# A nanobody against a bacterial DUF4253 domain

The target, a bacterial DUF4253 domain-containing protein: MKVPTKNPYEVLGYFGMGGYNDCPLPAEQIAVAKYWYEKHGAVPAVITYDEIEFYVEKPVQTFEEAKKLAVEHYAFCYDIVDQCYGTFEKLADGLYKNIQWYFWWD

The starting nanobody (VHH): QVQLVESGGGLVQPGRSLRLSCAASGYNVSNNRMAWYRQAPGKQRELVASIRFLDRTEYADSVKGRFTISRDNGKNTVYLQMNSLKPEDTAVYYCNVPIIDYWGQGTQVTVSS

Co-folded model of the target and the binder:
């Protein structure tokens, strides 16, 4: 699907997922995704009704950065810790040097 | 630098089993999307199985119930368990990292009497 935007994070506005449970509304998703694009070169690569996957051009290179990023991920998606990784440290381990981020909302 | 090394292929009789391995380096297989493809002579490369976050899996209809994709995060390795092999499964099997479109060299599987 082609979308009329130069800013990769804006594709989230065209797919319209979210707005249920703890899943953010599309406008909130775009704002957070813009922040991550600028900081990490993170772009949405897979979007479904309850999942978002990012490709990450500039993955975090230290565990300290990964732990800070894990807090941001939790604020965006509680389920990634509460129902998946189980702890912030395990999420941070999954983010460390990882070119792929994954989000899922129950 | 991402490297994928497939192994475990070979010549087997119909009805037998093989387990393929894909050892990754420079890419963490834990919770990340990984796939197995195959290509038979004269045919297009086709998806066989994929695994993603929470070990959610997808399979080609032709292999459902016979093949299982899995991974060992401690060894950073993805597997394809192939049971009840048929001559139609004869192909070169490739490990793939879809998000960067990276492919291993492949391992030959031949199913023949």

The site spans target strands bearing hydrophobic Ala45, Val46, Tyr55 and Tyr102, acidic Glu51 and Glu53, and polar Gln100. A loop supplies Asn98 and Ile99, and a helical patch supplies Ile80, Cys84 and Tyr85. The nanobody approaches with all three of its binding loops, CDR1 to CDR3. Numbering is sequential along each chain and follows no antibody scheme.

All structures here, and all verdicts on whether binding rises, falls or holds, come from computation rather than measurement. Each variant is built on and compared with the baseline, the best design so far.

## CDR1 and CDR2 along the strands

Arg52→Lys, in the binder's CDR2, leaves predicted binding about level. Both side chains form a salt bridge with target Glu51, so either positive group seems adequate here. Binder Arg56 adds a contact with target Trp104, to no evident benefit, and the starting design remains the baseline.

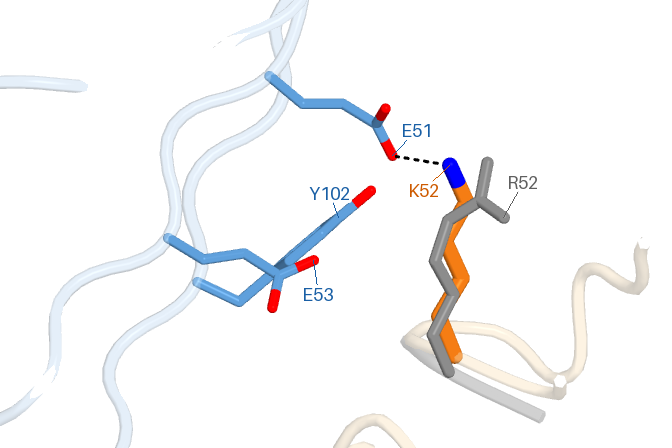
Arg52→Lys near target Glu51, Glu53 and Tyr102, with the old side chain in gray, the new in orange and the target's residues in blue. Here and below, any dashes link polar atoms that lie close in one sampled model; the text goes by what most predictions agree on, which may be fewer bonds.

Asn32→Met, in CDR1, brings a predicted gain and becomes the baseline. Asparagine hydrogen-bonds to target Asn98 and rests against Gln100, while methionine keeps only the Gln100 contact. Its neighbours adjust: binder Asn31 makes a backbone hydrogen bond to Gln100, and binder Arg33, already paired with target Glu53, now also reaches Val46 and Glu51. The flexible methionine may seat this loop better, outweighing the loss of the binder's Tyr27 hydrogen bond to Gln100, Arg56 salt bridge to Glu51 and Ile99 contact with Tyr55.

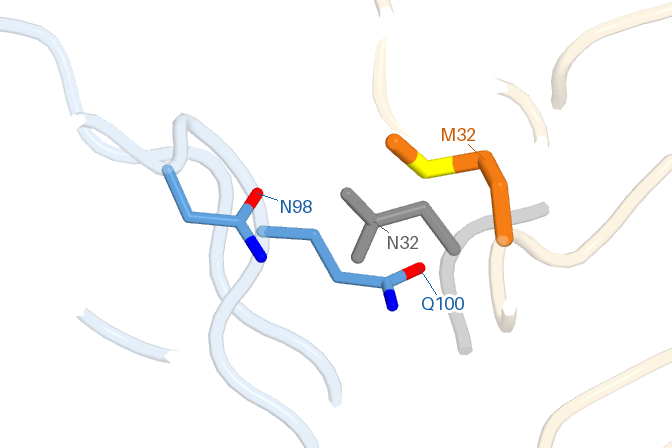
Asn32→Met beside target Asn98 and Gln100.

Met32→Leu is inferior by the score, so methionine stays. Leucine touches target Ile99 as well as Gln100, and binder Asn28 finds hydrogen bonds to the backbone of target Asp93, Tyr96 and Lys97. However, binder Arg33 loses its Glu51 salt bridge and its packing against Val46 and Glu53. The branched side chain may shift the loop at the arginine's expense.

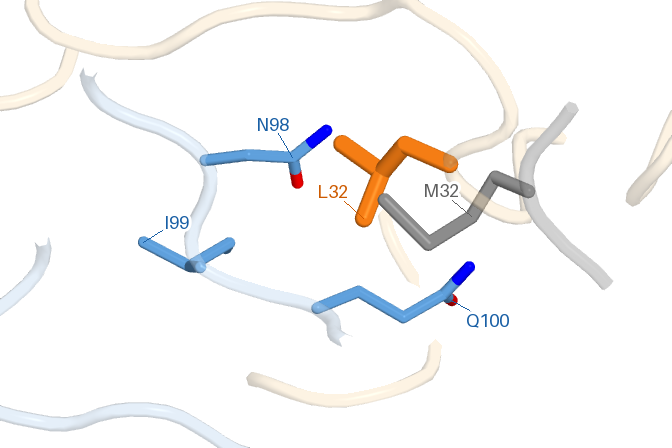
Met32→Leu beside target Asn98, Ile99 and Gln100.

## The acidic pair, the helical patch and their surroundings

Arg33→Tyr in CDR1 with Phe53→Tyr in CDR2 produces a large predicted loss, and the binder can no longer be placed reliably. In the baseline, Arg33 bridges both target glutamates, and Phe53 nestles among target Ile80, Cys84, Tyr85 and Tyr102. One replacement removes a complementary charge and the other brings a hydroxyl to a mostly nonpolar patch. This variant cannot separate their effects.

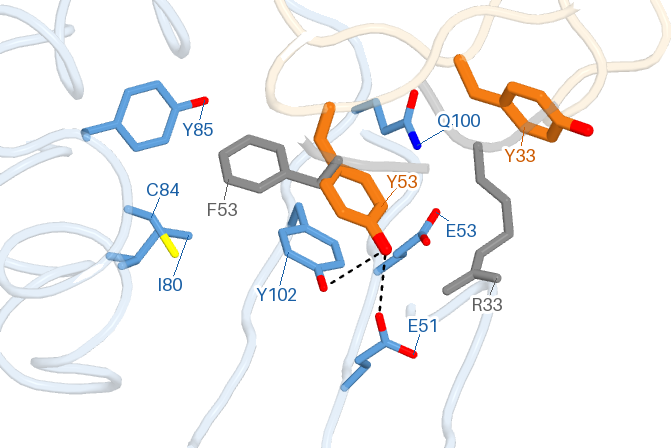
Arg33→Tyr and Phe53→Tyr with target Glu51, Glu53, Ile80, Cys84, Tyr85 and Tyr102.

Arg52→Glu combined with Ile100→Val in CDR3 scores as inferior. Glutamate makes no lasting target contact where arginine paired with Glu51, as expected for like charges. Valine keeps isoleucine's contact with target Tyr55 and adds target Ile99. The pose shifts: binder Asn28 gains hydrogen bonds to the target backbone, while Asn31 loses its bond to Gln100 and Arg33 lets go of Val46 and Glu51. Charge reversal is a plausible cause, though it is not tested alone.

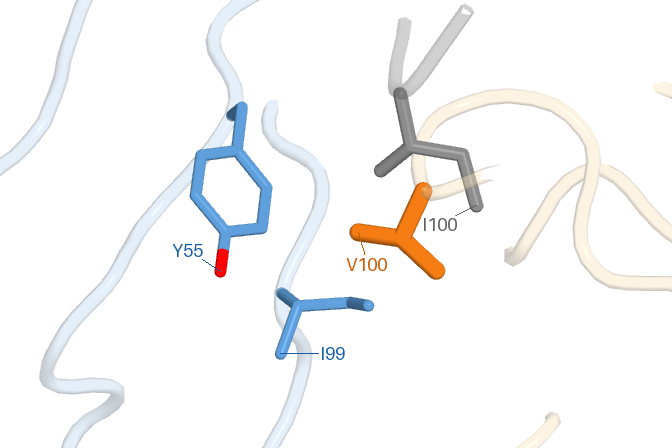
Ile100→Val beside target Tyr55 and Ile99.

Pairing Arg52→Lys with Pro98→Val in CDR3 yields a predicted gain, and both replacements enter the baseline. Lysine preserves the packing and salt bridge with target Glu51. Valine, like proline, only grazes target Val46, but the binder's Ile99 regains target Tyr55. Removing proline's ring may let CDR3 settle differently. Lysine alone was neutral, but in a design with Asn32, so the credit stays with the pair.

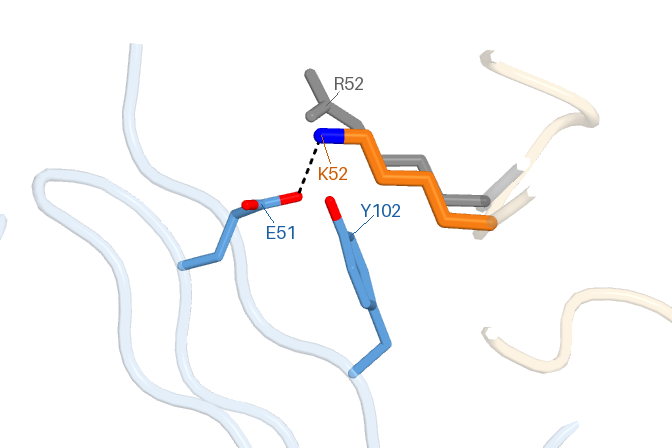
Arg52→Lys beside target Glu51 and Tyr102.

With Phe53→Tyr and Ile100→Val, the predicted loss is large. No dependable pose emerges to show what becomes of the phenylalanine's contacts with the helical patch or the isoleucine's with target Tyr55. Both replacements are chemically modest, an added hydroxyl and one carbon fewer, yet together they are poorly tolerated.

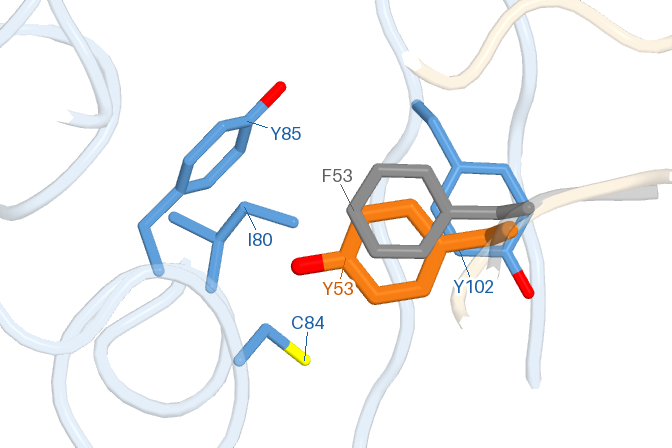
Phe53→Tyr among target Ile80, Cys84, Tyr85 and Tyr102.

Met32→Asn with Lys52→Arg is far inferior by the score. In the baseline, methionine lies against target Ile99 and Gln100 and lysine pairs with Glu51, whereas the variant's position on the target is uncertain. Both incoming residues belong to the starting design, which does dock, so their effect seems to depend on context, here the presence of binder Val98.

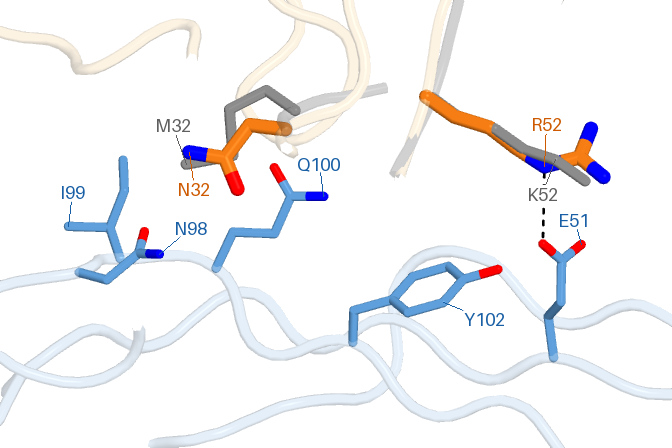
Met32→Asn and Lys52→Arg near target Glu51, Asn98, Ile99 and Gln100.

Phe53→Tyr on its own gives a large predicted loss, again without a trustworthy pose. A single hydroxyl is therefore enough, and it could account for both earlier variants that carry it. The space among target Ile80, Cys84, Tyr85 and Tyr102 probably fits a plain phenyl ring closely, making the extra polar group costly to accommodate.

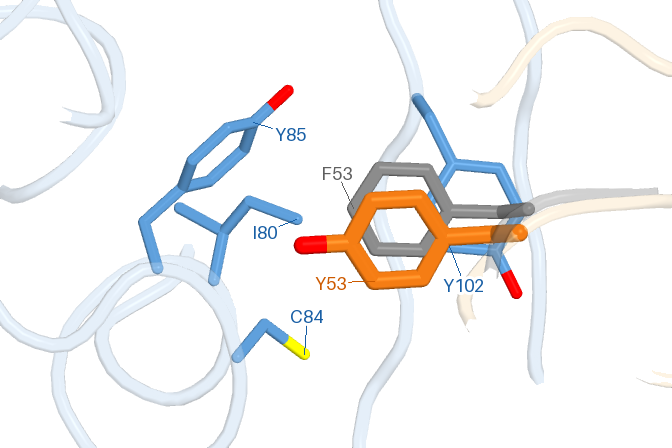
Phe53→Tyr with target Ile80, Cys84, Tyr85 and Tyr102 around it.

Met32→Leu together with Arg33→Tyr comes out far inferior. Leucine retains methionine's contacts with target Ile99 and Gln100. Tyrosine keeps only the backbone hydrogen bond to Gln100, giving up both salt bridges and the packing against Val46 and Glu53. Binder Lys52 also loses its salt bridge and Asn31 its hydrogen bond, while Asn28 engages target Tyr96 and Lys97. Leucine alone cost less in an earlier baseline, which suggests that leaving the glutamates unpaired adds to the damage.

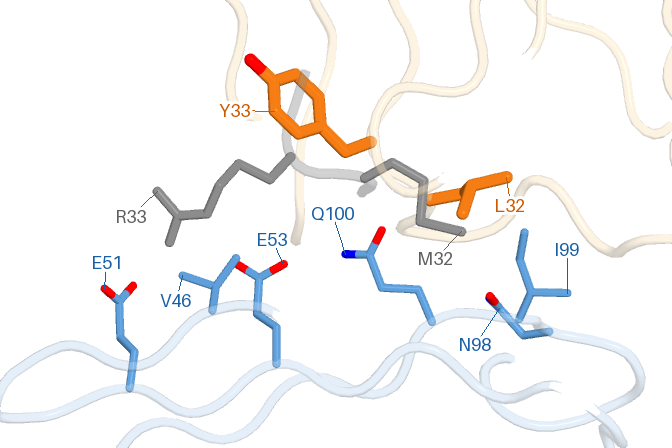
Met32→Leu and Arg33→Tyr near target Val46, Glu51, Glu53, Ile99 and Gln100.

Arg33→Tyr with Lys52→Glu leads to a large predicted loss and no credible docked arrangement. The pair removes both positive charges that meet target Glu51 and Glu53 and introduces a negative one. Attraction presumably gives way to repulsion, and the baseline stands.

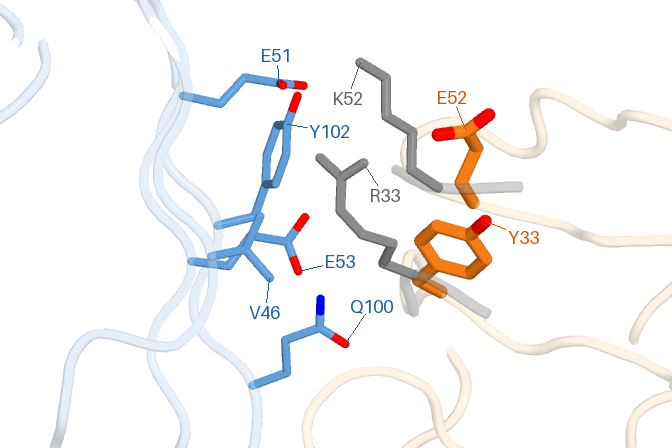
Arg33→Tyr and Lys52→Glu near target Val46, Glu51 and Glu53.

## Nonpolar contacts across the three loops

Tyr27→Leu, in CDR1, is superior by the score and is carried forward. Tyrosine by now only brushes target Ile99, and leucine has no persistent contact with the target. The contacts do not explain this predicted gain, though an effect on the loop's own shape is possible.

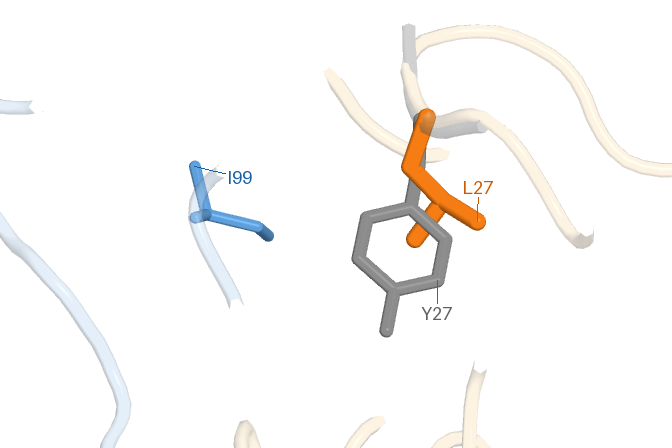
Tyr27→Leu near target Ile99.

Met32→Gln with Lys52→Arg causes a large predicted loss, leaving the pose unresolved. Glutamine is close to methionine in length but places a polar amide where methionine meets target Ile99 and Gln100. This echoes the asparagine result and fits a preference for methionine. Both variants also restore Arg52 opposite target Glu51, however, so the amides cannot take all the blame with certainty.

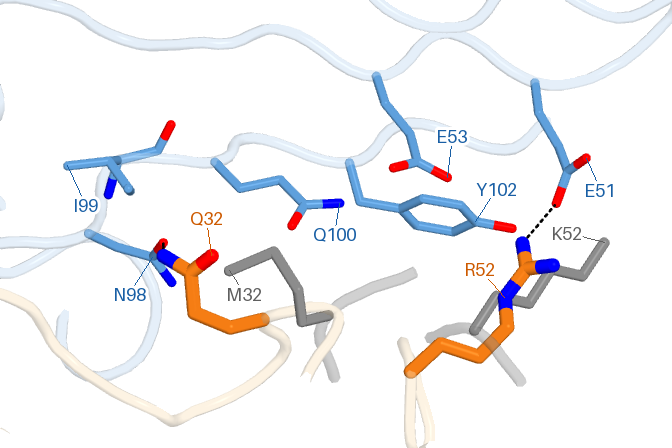
Met32→Gln and Lys52→Arg near target Glu51, Glu53, Ile99 and Gln100.

Phe53→Val plus Ile100→Ala is far inferior to the baseline by the score. Valine reaches only target Tyr102, abandoning Ile80, Cys84 and Tyr85, while alanine still touches Tyr55. Binder Ile99 picks up target Glu53, and Lys52 loses its packing against Glu51. Both side chains shrink, but the vacated helical patch is the more visible change, suggesting that position 53 needs bulk as well as nonpolar character.

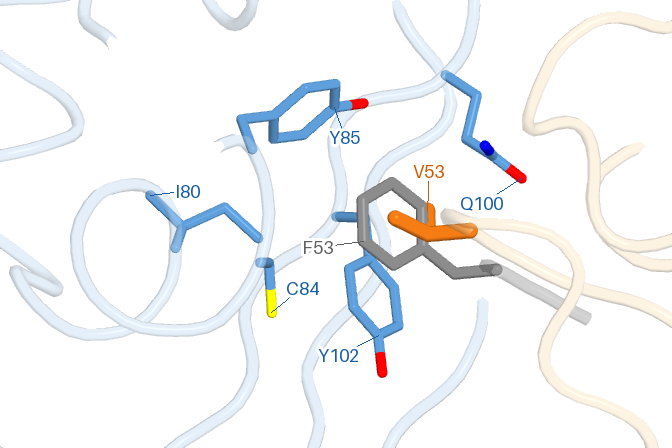
Phe53→Val among target Ile80, Cys84, Tyr85 and Tyr102.

For Leu54→Gly, in CDR2, predicted binding is essentially unchanged, and the baseline keeps leucine. The contact with target Cys84 disappears, and the neighbouring Phe53 loses target Ile80. These contacts appear dispensable, unless glycine's backbone freedom offsets their loss.

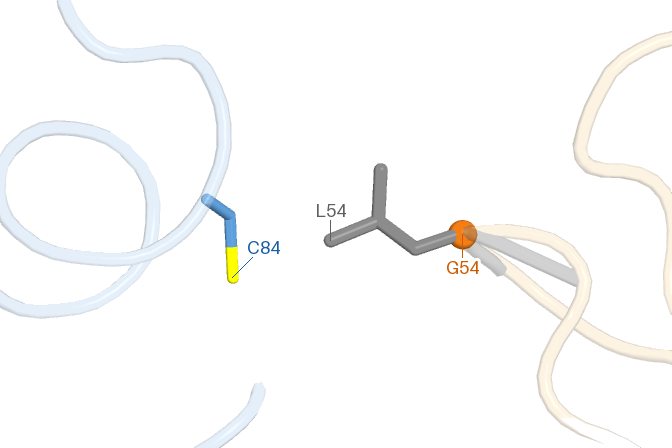
Leu54→Gly beside target Cys84.

Ile100→Tyr registers a predicted loss and is not kept. Both side chains lie against target Tyr55, so the larger ring finds no new partner. Binder Ile99 loses the target's Ile99 and gains Glu53, and binder Leu54 leaves Cys84. The added bulk may nudge CDR3 out of its preferred seat.

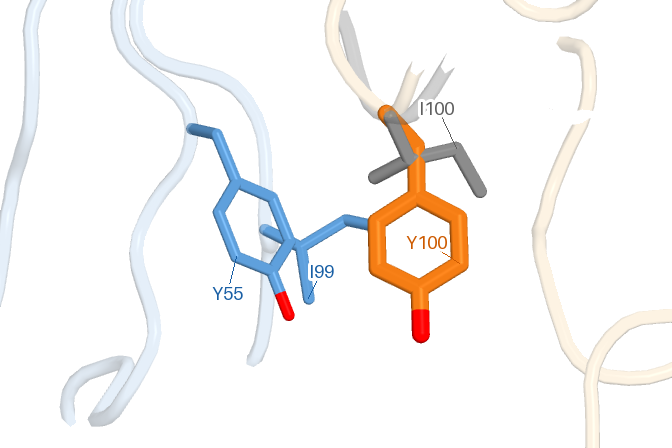
Ile100→Tyr beside target Tyr55 and Ile99.

Arg33→His with Phe53→Tyr shows a large predicted loss. Histidine touches and hydrogen-bonds to target Glu53 and keeps the backbone bond to Gln100, but being shorter and mostly neutral, it loses Val46 and both salt bridges. Tyrosine hydrogen-bonds to target Tyr85 and stays against Tyr85 and Tyr102, yet loses Ile80 and Cys84. Binder Arg56 gains target Trp104. The new contacts apparently cannot make up for the old, although Tyr53 alone was already very costly.

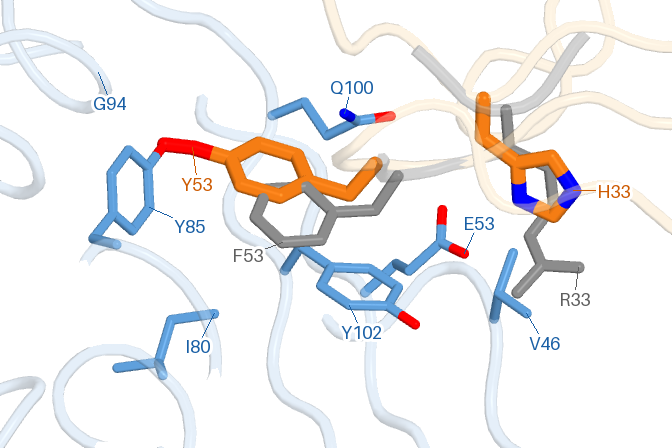
Arg33→His and Phe53→Tyr with target Val46, Glu53, Ile80, Tyr85, Gln100 and Tyr102.

## The whole interface

The best design overall carries Tyr27→Leu, Asn32→Met, Arg52→Lys and Pro98→Val: QVQLVESGGGLVQPGRSLRLSCAASGLNVSNMRMAWYRQAPGKQRELVASIKFLDRTEYADSVKGRFTISRDNGKNTVYLQMNSLKPEDTAVYYCNVVIIDYWGQGTQVTVSS

It is far superior to the starting design by the score, and its interface is predicted with moderate confidence.

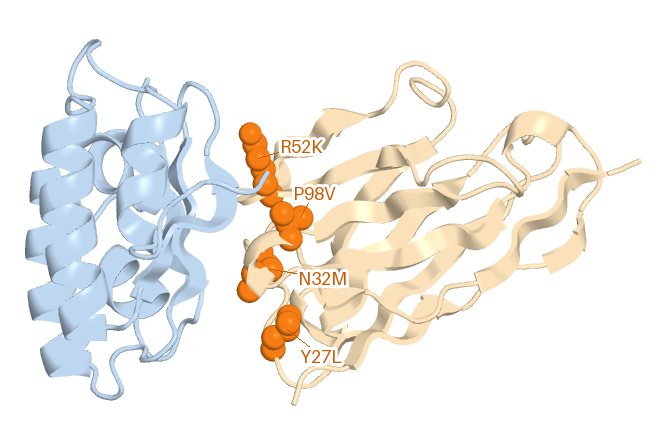
The final complex, with the target in pale blue, the binder in pale orange and the side chains that differ from the start as orange spheres.

The predictions favor phenylalanine at binder position 53, filling the space among target Ile80, Cys84, Tyr85 and Tyr102. Opposite target Glu51 and Glu53 they favor positive charge, supplied by Arg33 and Lys52, although Arg33 is only ever replaced alongside another residue. At position 32 they prefer a flexible, nonpolar methionine against target Ile99 and Gln100, flanked by backbone hydrogen bonds from Asn31 and Arg33 to Gln100.

In CDR3, the binder's aliphatic Ile99 and Ile100 cover target Tyr55 and its surroundings, though Ile99 is never varied. Leu27, and Val98 in company with Lys52, are favored despite little or no direct contact, while position 54 tolerates glycine.

The predictions argue against tyrosine at position 53 or 100 and against leucine or asparagine at 32. From combined replacements, they also caution against a small side chain at 53, glutamine at 32, an uncharged residue at 33 and a negative charge at 52.